# Designing a minibinder for p53 and DNA damage-regulated protein 1

The target is p53 and DNA damage-regulated protein 1 from Oppiidae.

Target sequence: MEGMDDILNALQRVEECAEDILRTKQEIIDLNAKANQTREALNALKTYTTDSKKLWLCFGNSFIKTSVGSARSVITEDQNQVTKRINELRDELKPKVDQLNQLEGKPQLKGFNLKALDKQELKAMNQLL

Starting binder sequence: GVTRNEDGSYTIRARDEEHAEELAHEVQLRLAREEGLYPVVAELEPLNEDKTIWRLTIPGASN

A model of the two together, with the target as the first chain:
């Protein structure tokens, strides 16, 4: 009973850590897609030679008639915030992976040959980054 | 109604300017939802004098 409780608690910690890693990687994937779209929007704005031309900017559920110059500024600021968040999440990810490796190597679990994330899951998620 | 043109722009037939803007915004929302575009930037310009036919152009979406 007591030895089984230790094993179950260790497995729970491994699962929780792995889920947190996957959640973090998914957020990075989503943010990278958003960063690519903002970059493409900025590239499309390069075709305008006059910053005073008026455009409709759809930002969330808001529709704003604004100048090309203002649109460029708003989109650039958003791109900077997305990039900052991506970098924050990358910095958080390394210690989480280190923690998972430590949890998987605990003596209570060594006889089970446990891997919470398979190689294919890690490779597929990292390819989208 | 709204019709997608071969070059990726849209032709909007509307009662007036306000209606054209509503239809344009629906296209921009659909693009954001279905194609993951963010943010969506668009030009909306009238094609006739009584402002019942409009062109919606989304930079970077042209073919």
């Amino acid at each position: 009973m007591e030895g089984m409780d230790d094993i179950l608690n260790a497995l729970q910690r491994v699962e929780e850590c792995a889920e947190d890693i996957l959640r973090t990687k998914q957020e990075i994937i989503d943010l990278n897609a958003k960063a690519n779209q903002t970059r493409e929007a900025l590239n499309a704005l390069k075709t305008y030679t006059t910053d005073s031309k008026k455009l409709w900017l759809c930002f969330g559920n808001s529709f704003i008639k604004t100048s090309v110059g203002s649109a460029r500024s708003v989109i650039t600021e958003d791109q900077n915030q997305v990039t900052k968040r991506i970098n924050e999440l990358r910095d958080e990810l390394k210690p989480k992976v280190d923690q998972l490796n430590q949890l998987e190597g605990k003596p209570q679990l060594k006889g089970f040959n446990l891997k919470a994330l398979d190689k294919q899951e890690l490779k597929a998620m990292n390819q989208l980054l | 109604g709204v019709t997608r043109n071969e070059d990726g722009s849209y032709t909007i037939r509307a009662r007036d300017e306000e209606h054209a803007e509503e239809l344009a915004h629906e296209v921009q929302l659909r693009l954001a939802r279905e194609e993951g575009l963010y943010p969506v930037v668009a030009e909306l310009e009238p094609l006739n004098e009584d402002k019942t036919i409009w062109r919606l152009t989304i930079p970077g979406a042209s073919n």

All structures and outcomes here are computed predictions, and none has been checked by experiment.

## The binder's contact loop and first helix

Q: Which binds the target more strongly, the Y38F candidate or the starting design, our first template?

A: The template is predicted to bind more strongly. Tyr38, in a binder loop, rests against target Lys34, Phe59 and Asp78 and shares a backbone hydrogen bond with target Thr38. Phenylalanine lacks only the hydroxyl, yet it merely grazes target Thr38, Phe59 and Gly60. The hydroxyl may help seat the ring beside the charged residues.

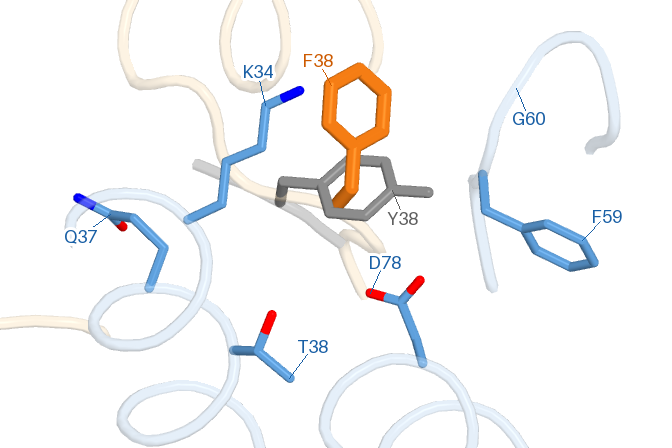
Y38F among target Lys34, Thr38, Phe59 and Asp78, with the old side chain gray, the new one orange and target residues blue. Here and below, any dashes link polar atoms that lie close in one sampled model; only those that persist from model to model count as bonds in the text.

Q: Does H25L sacrifice binding strength?

A: Yes, predicted strength drops. His25, on the binder's first helix, lies against target Phe63. With leucine the binder cannot be placed reliably, so there are no new contacts to compare. A flat ring that can also hydrogen-bond may suit this spot better than a purely hydrophobic chain.

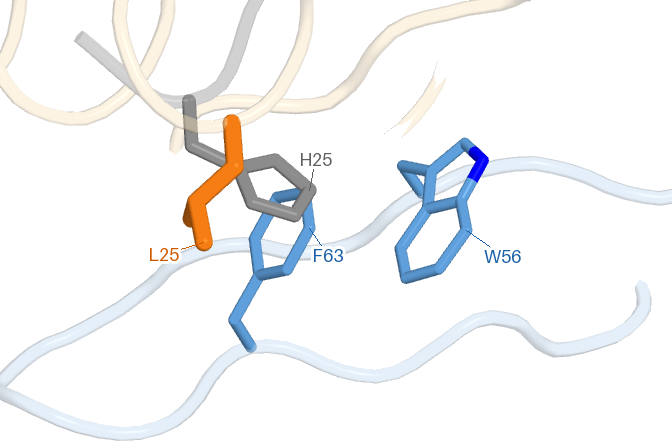
H25L beside target Trp56 and Phe63.

Q: What is the likely consequence of V40P for target engagement?

A: Engagement is predicted to be stronger, and this candidate becomes the template. Val40, in the binder loop, makes a backbone hydrogen bond with target Cys58. Proline keeps it and also nestles against target Thr38, Ala41, Phe59 and Ile75. Its ring restricts the backbone, which may hold the loop in a shape that fits this largely nonpolar patch.

Elsewhere, binder Ala24 reaches target Phe63 and binder His25 bonds to the backbone of target Asn61. Binder Gln28 leaves target Phe63, however, and binder Tyr38 loses its contact with target Lys34 and its bond to target Thr38.

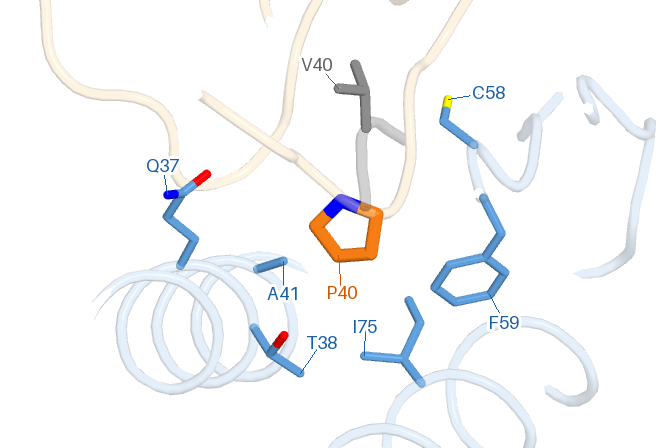
V40P with target Thr38, Ala41, Cys58, Phe59 and Ile75.

## Around target Trp56 and the paired strands

Q: What impact does A42G/L44I have on binding strength?

A: Predicted strength falls sharply. Both positions lie on the binder's third strand. Gly42 keeps the backbone bond to target Trp56 but loses alanine's contact with target Phe63, while Ile44 meets that tryptophan as leucine does. Binder Ala24 and His25 also lose their recent gains. Glycine's flexibility may loosen the strand, though the two substitutions are not separated here.

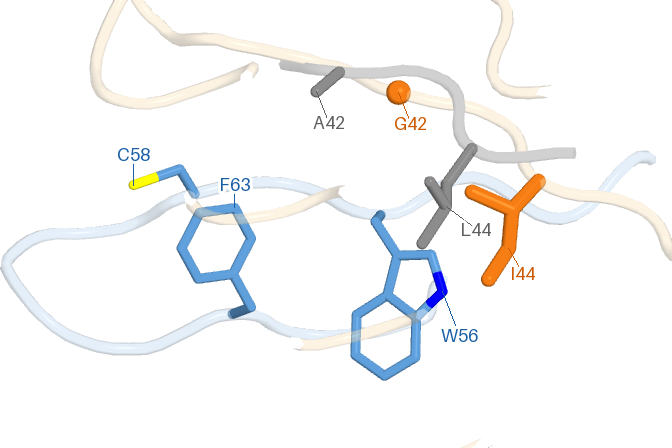
A42G/L44I near target Trp56, Cys58 and Phe63.

Q: Will the target be bound less tightly after E21Y?

A: Yes, much less tightly in the prediction. Glu21, on the binder's first helix, leans on target Trp56, and tyrosine does too. The contacts leave the loss unexplained, but offering one aromatic ring to another evidently guarantees nothing.

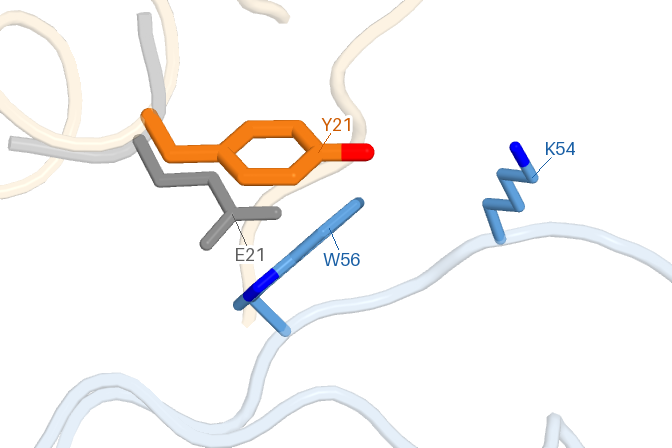
E21Y beside target Lys54 and Trp56.

Q: What does A42G/D50A do to the interaction with the target?

A: It loosens the modelled interaction. Binder Gly42 again keeps its bond to target Trp56 and gives up target Phe63. Binder position 50, in a loop, has no lasting target contact as either residue. The binder shifts, and its His25 leaves target Asn61. Two losses sharing A42G suggest that alanine's methyl group is useful, although neither tests it alone.

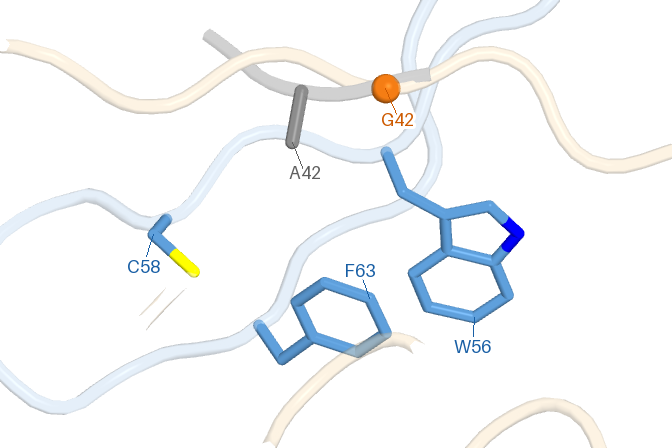
A42G with target Trp56, Cys58 and Phe63.

Q: Between E43A/P59K and the template, which binds more strongly?

A: The template, by a wide predicted margin. Glu43, on the binder's third strand, hydrogen-bonds to target Tyr48, forms a salt bridge with target Lys53 and touches target Leu55. Binder Pro59, in a loop, only brushes the target around Ala44 and Tyr48. The candidate has no dependable placement. Removing an acid and adding a base plausibly works against target Lys53, but either substitution could be responsible.

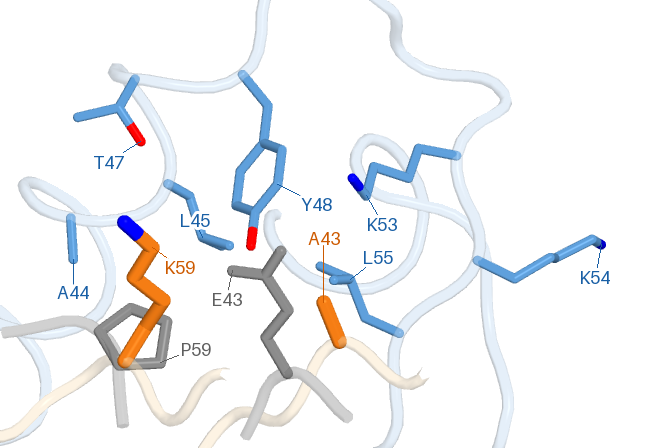
E43A/P59K near target Ala44, Tyr48, Lys53 and Leu55.

## Across the target's strands and neighboring helices

Q: Does Q28W/Y38N give up binding strength?

A: Yes, binding is predicted to weaken. Gln28, on the binder's first helix, touches target Cys58, and tryptophan extends that contact to target Gly60 and Phe63. In the binder loop, Asn38 keeps tyrosine's backbone bond to target Gln37. Meanwhile binder Glu43 stops packing against target Lys53 and Leu55. The larger ring covers more surface, but the pair may disturb the fit elsewhere.

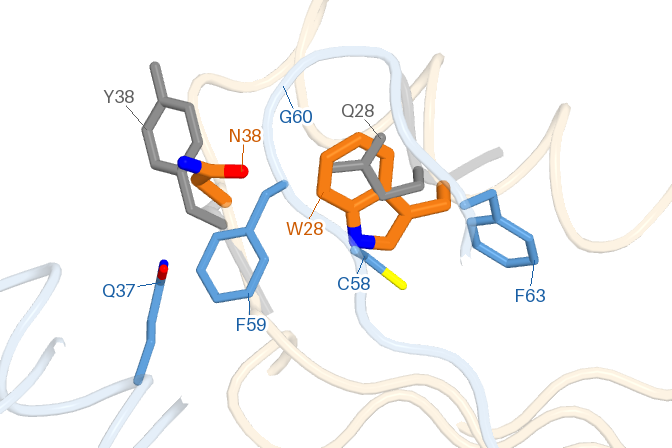
Q28W/Y38N with target Gln37, Cys58, Gly60 and Phe63.

Q: How is target engagement likely to change with Q28Y/L37F?

A: It is expected to be far weaker. Binder Tyr28 retains the contact with target Cys58 and adds a hydrogen bond to its backbone. In the binder loop, Phe37 meets target Gln37 just as leucine does. However, binder Pro40 comes off target Phe59, and binder Glu43 loses its packing against target Lys53. Making room for two bigger side chains may cost more than the new bond returns.

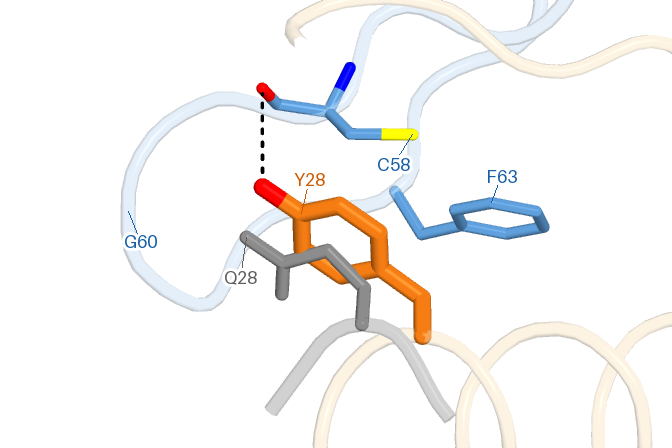
Q28Y beside target Cys58, Gly60 and Phe63.

Q: How does L44R affect binding strength?

A: Computed strength decreases greatly. Arginine on the binder's third strand still touches target Trp56, but the binder moves, its Glu21 leaving that tryptophan and its Ala24 leaving target Phe63. A long, charged side chain seems a poor replacement for a compact hydrophobic one here.

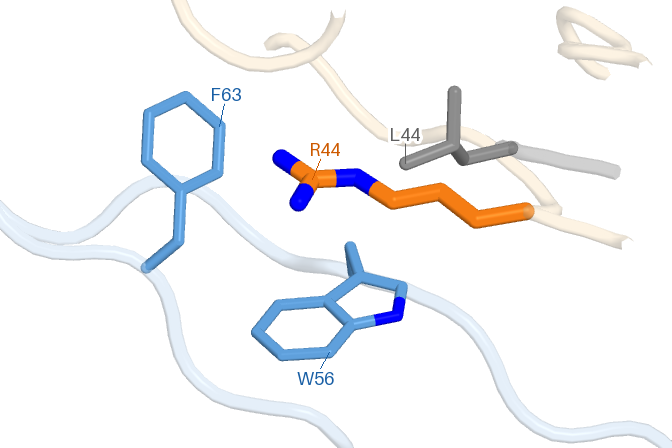
L44R with target Trp56 and Phe63.

Q: Is the target held less tightly after P40V/E43I?

A: Yes, the predicted hold is far weaker. The binder shifts, and its restored Val40 sits by target Lys34 and Gln37, without proline's nonpolar contacts or the bond to target Cys58. Binder Ile43 touches target Leu45 and Leu55 but cannot reproduce glutamate's polar links to target Tyr48 and Lys53. Two likely anchors change together, so their shares of the loss are unknown.

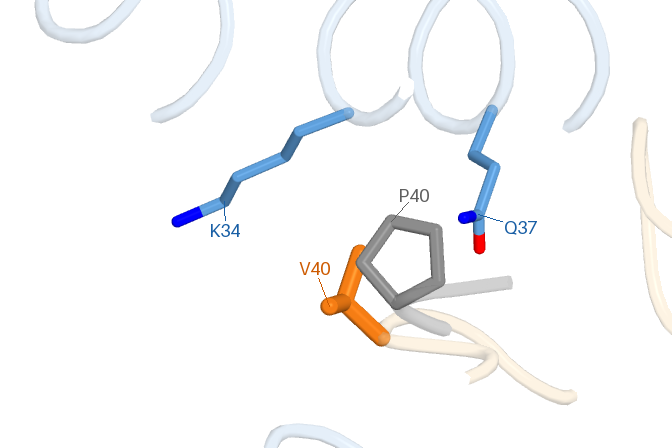
P40V near target Lys34 and Gln37, with the old binder laid onto the new pose.

Q: What happens to the interaction with H25M/Q28Y?

A: It loosens markedly in the prediction. On the binder helix, Met25 lies against target Trp56 and Phe63 but lacks histidine's hydrogen bond to the backbone of target Asn61. Binder Tyr28 keeps target Cys58 and adds target Phe63. Binder Ala24 and Leu44 lose their contacts with these same two aromatic residues, so the new side chains may be displacing useful packing.

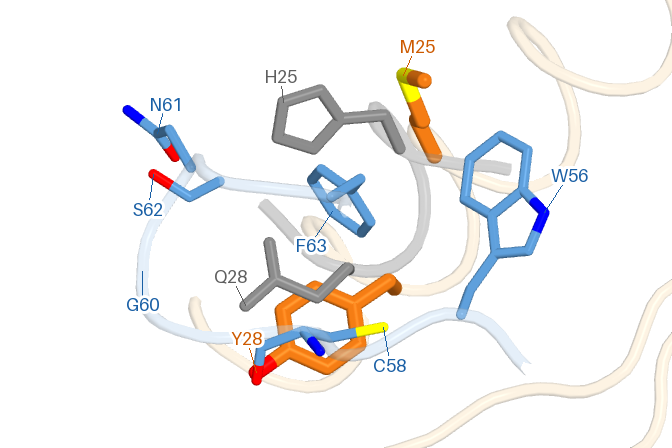
H25M/Q28Y among target Trp56, Cys58, Asn61 and Phe63.

Q: Which is the stronger binder, E17D/V41D or the template?

A: The template is predicted to be much stronger. Glu17, on the binder's first helix, only just reaches target Lys65, whereas Val41, on its third strand, sits against target Leu55 and Ile75. No reliable arrangement emerges for the candidate. Putting a charge against those hydrophobic residues is the likelier cause, though the shorter acid at position 17 may contribute.

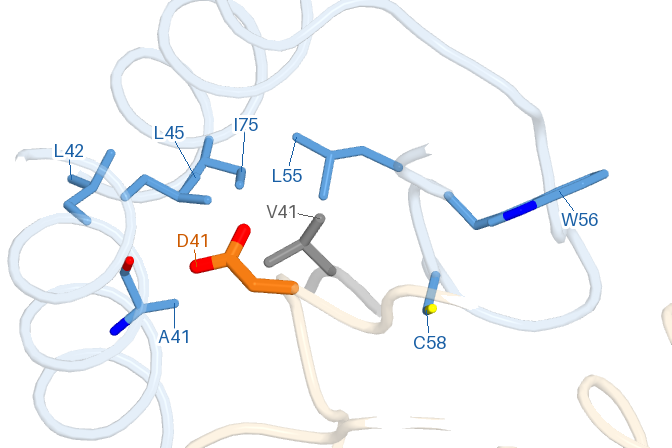
V41D near target Leu45, Leu55 and Ile75, with the candidate laid onto the template's pose.

Q: Does P39L cost any binding strength?

A: Yes, modelled binding is weaker. Pro39, in the binder loop, lightly touches target Gln37 and Cys58. Leucine makes fuller contact with that glutamine, but binder Glu43 loses its salt bridge to target Lys53. Proline's stiffness may help position the strand that follows it.

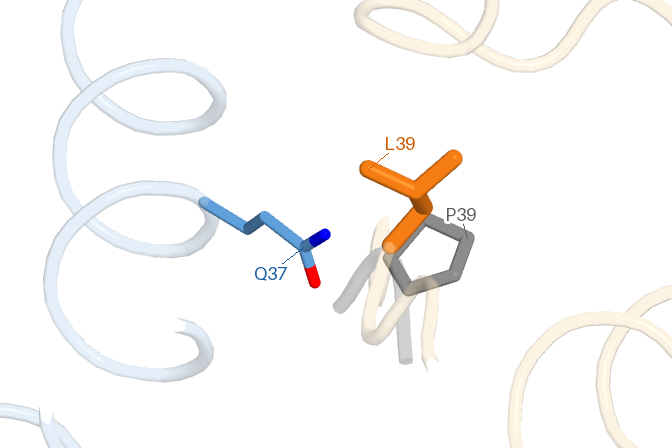
P39L beside target Gln37.

Q: What consequence should we expect from V41I/L44I for target engagement?

A: Stronger engagement is predicted, and this candidate becomes the template, with Pro40 retained. On the binder's third strand, Val41 touches target Leu55 and Ile75, while the larger Ile41 meets target Leu45, Leu55 and Leu57. Binder Ile44 only skims target Trp56, where leucine makes fuller contact.

The binder also shifts. Its His25 trades target Asn61 for target Trp56, and its Gln28 bonds to that tryptophan's backbone and touches target Phe63. Better filling of the leucine patch is a reasonable explanation, but neither substitution is tested alone.

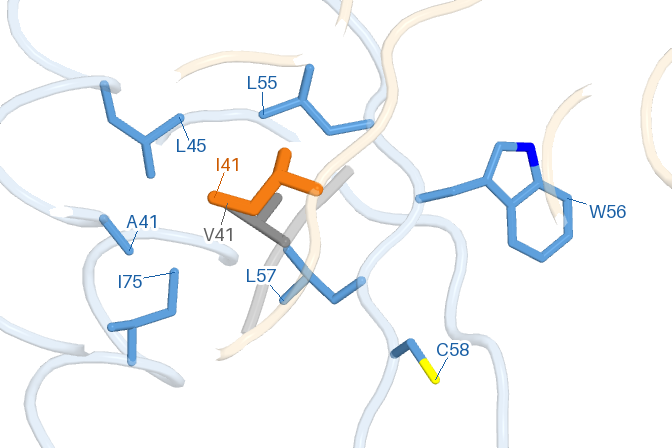
V41I among target Leu45, Leu55, Leu57 and Ile75.

## The helix face over target Phe63

Q: What is the impact of Q28M/D50A on binding strength?

A: Predicted strength drops steeply. In this template, binder Gln28 hydrogen-bonds to the backbone of target Trp56 and rests on target Phe63. Methionine does neither and touches target Cys58 instead. Binder His25 and Leu29 also lose target Trp56 and Phe63, respectively. Binder position 50 has no consistent target contact before or after.

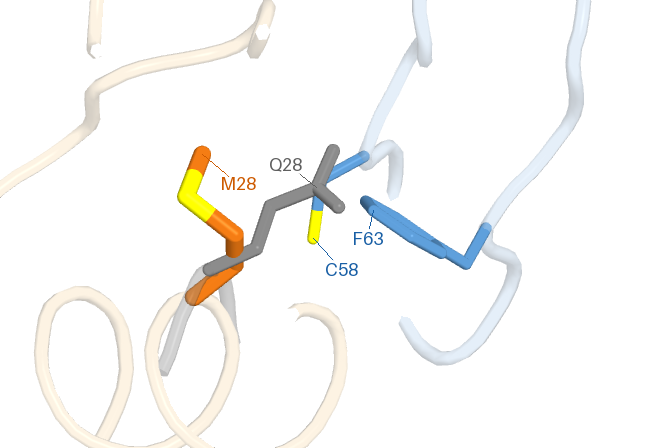
Q28M near target Cys58 and Phe63, with the old binder laid onto the new pose.

Q: Will the target be bound less tightly after Q28M alone?

A: Yes, far less tightly by prediction, so the loss does not require D50A. Binder Met28 again settles on target Cys58, the binder moves, and the same helix contacts disappear. Methionine is close to glutamine in size but has no amide, which suggests that the hydrogen bond helps hold the helix in place.

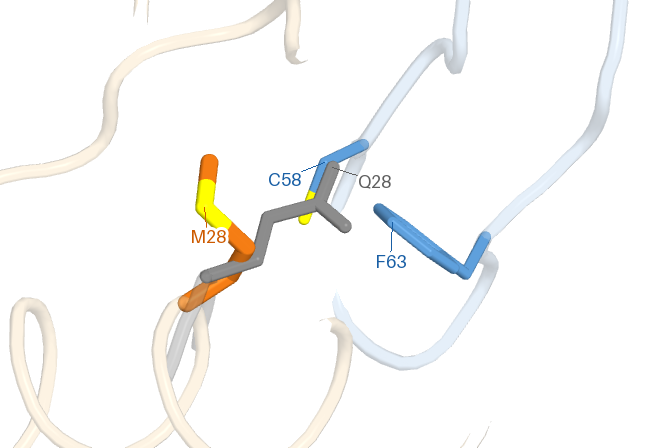
Q28M beside target Cys58 and Phe63, with the old binder superimposed on the new pose.

## The binder's second and third strands

Q: What does S9T do to the interaction?

A: Nothing notable; the predicted interaction holds, and the template is kept. Position 9 lies on the binder's second strand, where neither serine nor threonine makes a stable target contact. An extra methyl group there apparently matters little.

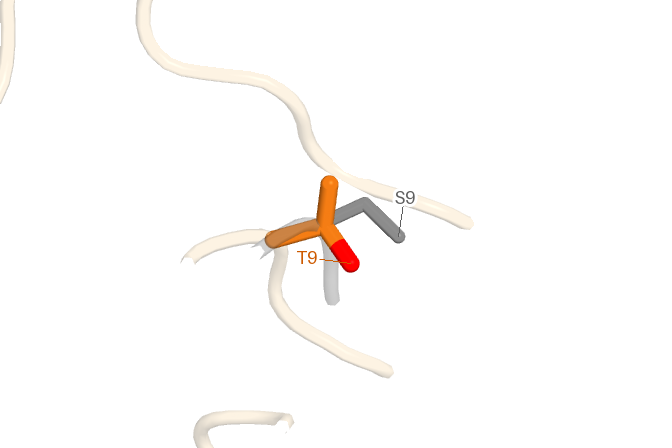
S9T, with no target residue close enough to be drawn.

Q: Which binds the target more strongly, I44Q or the template?

A: The template, and the predicted gap is large. Binder Gln44 makes fuller contact with target Trp56 than isoleucine does, yet binder Tyr38 loses its packing against target Thr38 and its hydrogen bond to target Asp78. The contacts do not show how that distant change arises. Together with L44R, the result suggests that this strand position prefers a hydrophobic side chain.

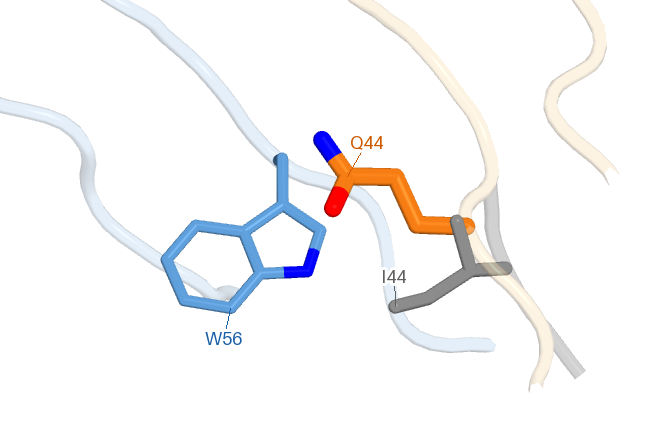
I44Q beside target Trp56.

## The whole interface

The best design carries V40P/V41I/L44I. It is predicted to bind far better than the starting design, and its interface is modelled with confidence.

Final binder sequence: GVTRNEDGSYTIRARDEEHAEELAHEVQLRLAREEGLYPPIAEIEPLNEDKTIWRLTIPGASN

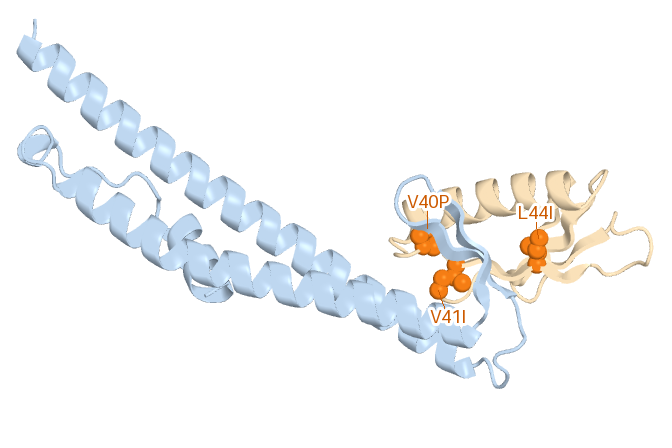
The whole final complex, with the target pale blue, the binder pale orange and side chains that differ from the start as orange spheres.

Q: What does this target want from a binder?

A: The predictions favor backbone pairing with the target's strand, through binder Pro40 to target Cys58 and binder Ala42 to target Trp56. Leading into it, they favor a stiff binder loop with prolines at 39 and 40, and a tyrosine at 38 that lies on target Phe59 and hydrogen-bonds to target Asp78. Along the binder strand, the preferred pattern is isoleucine at 41 for the target's leucine patch, alanine at 42, glutamate at 43 for target Tyr48 and Lys53, and a branched hydrophobic residue at 44.

On the binder helix, the predictions favor keeping Glu21, His25 and Gln28 over target Trp56 and Phe63, with the glutamine's amide bonding to the target backbone.

They disfavor tyrosine at binder position 21, leucine at 25 or 39, methionine at 28, phenylalanine at 38, and arginine or glutamine at 44. Aromatic rings at 28, aspartate at 41, glycine at 42 and removal of the acid at 43 also look unfavorable, though that evidence comes only from paired substitutions. Several candidates add contact at the substituted position and still fare worse, so each new contact is best weighed against what the rest of the interface gives up.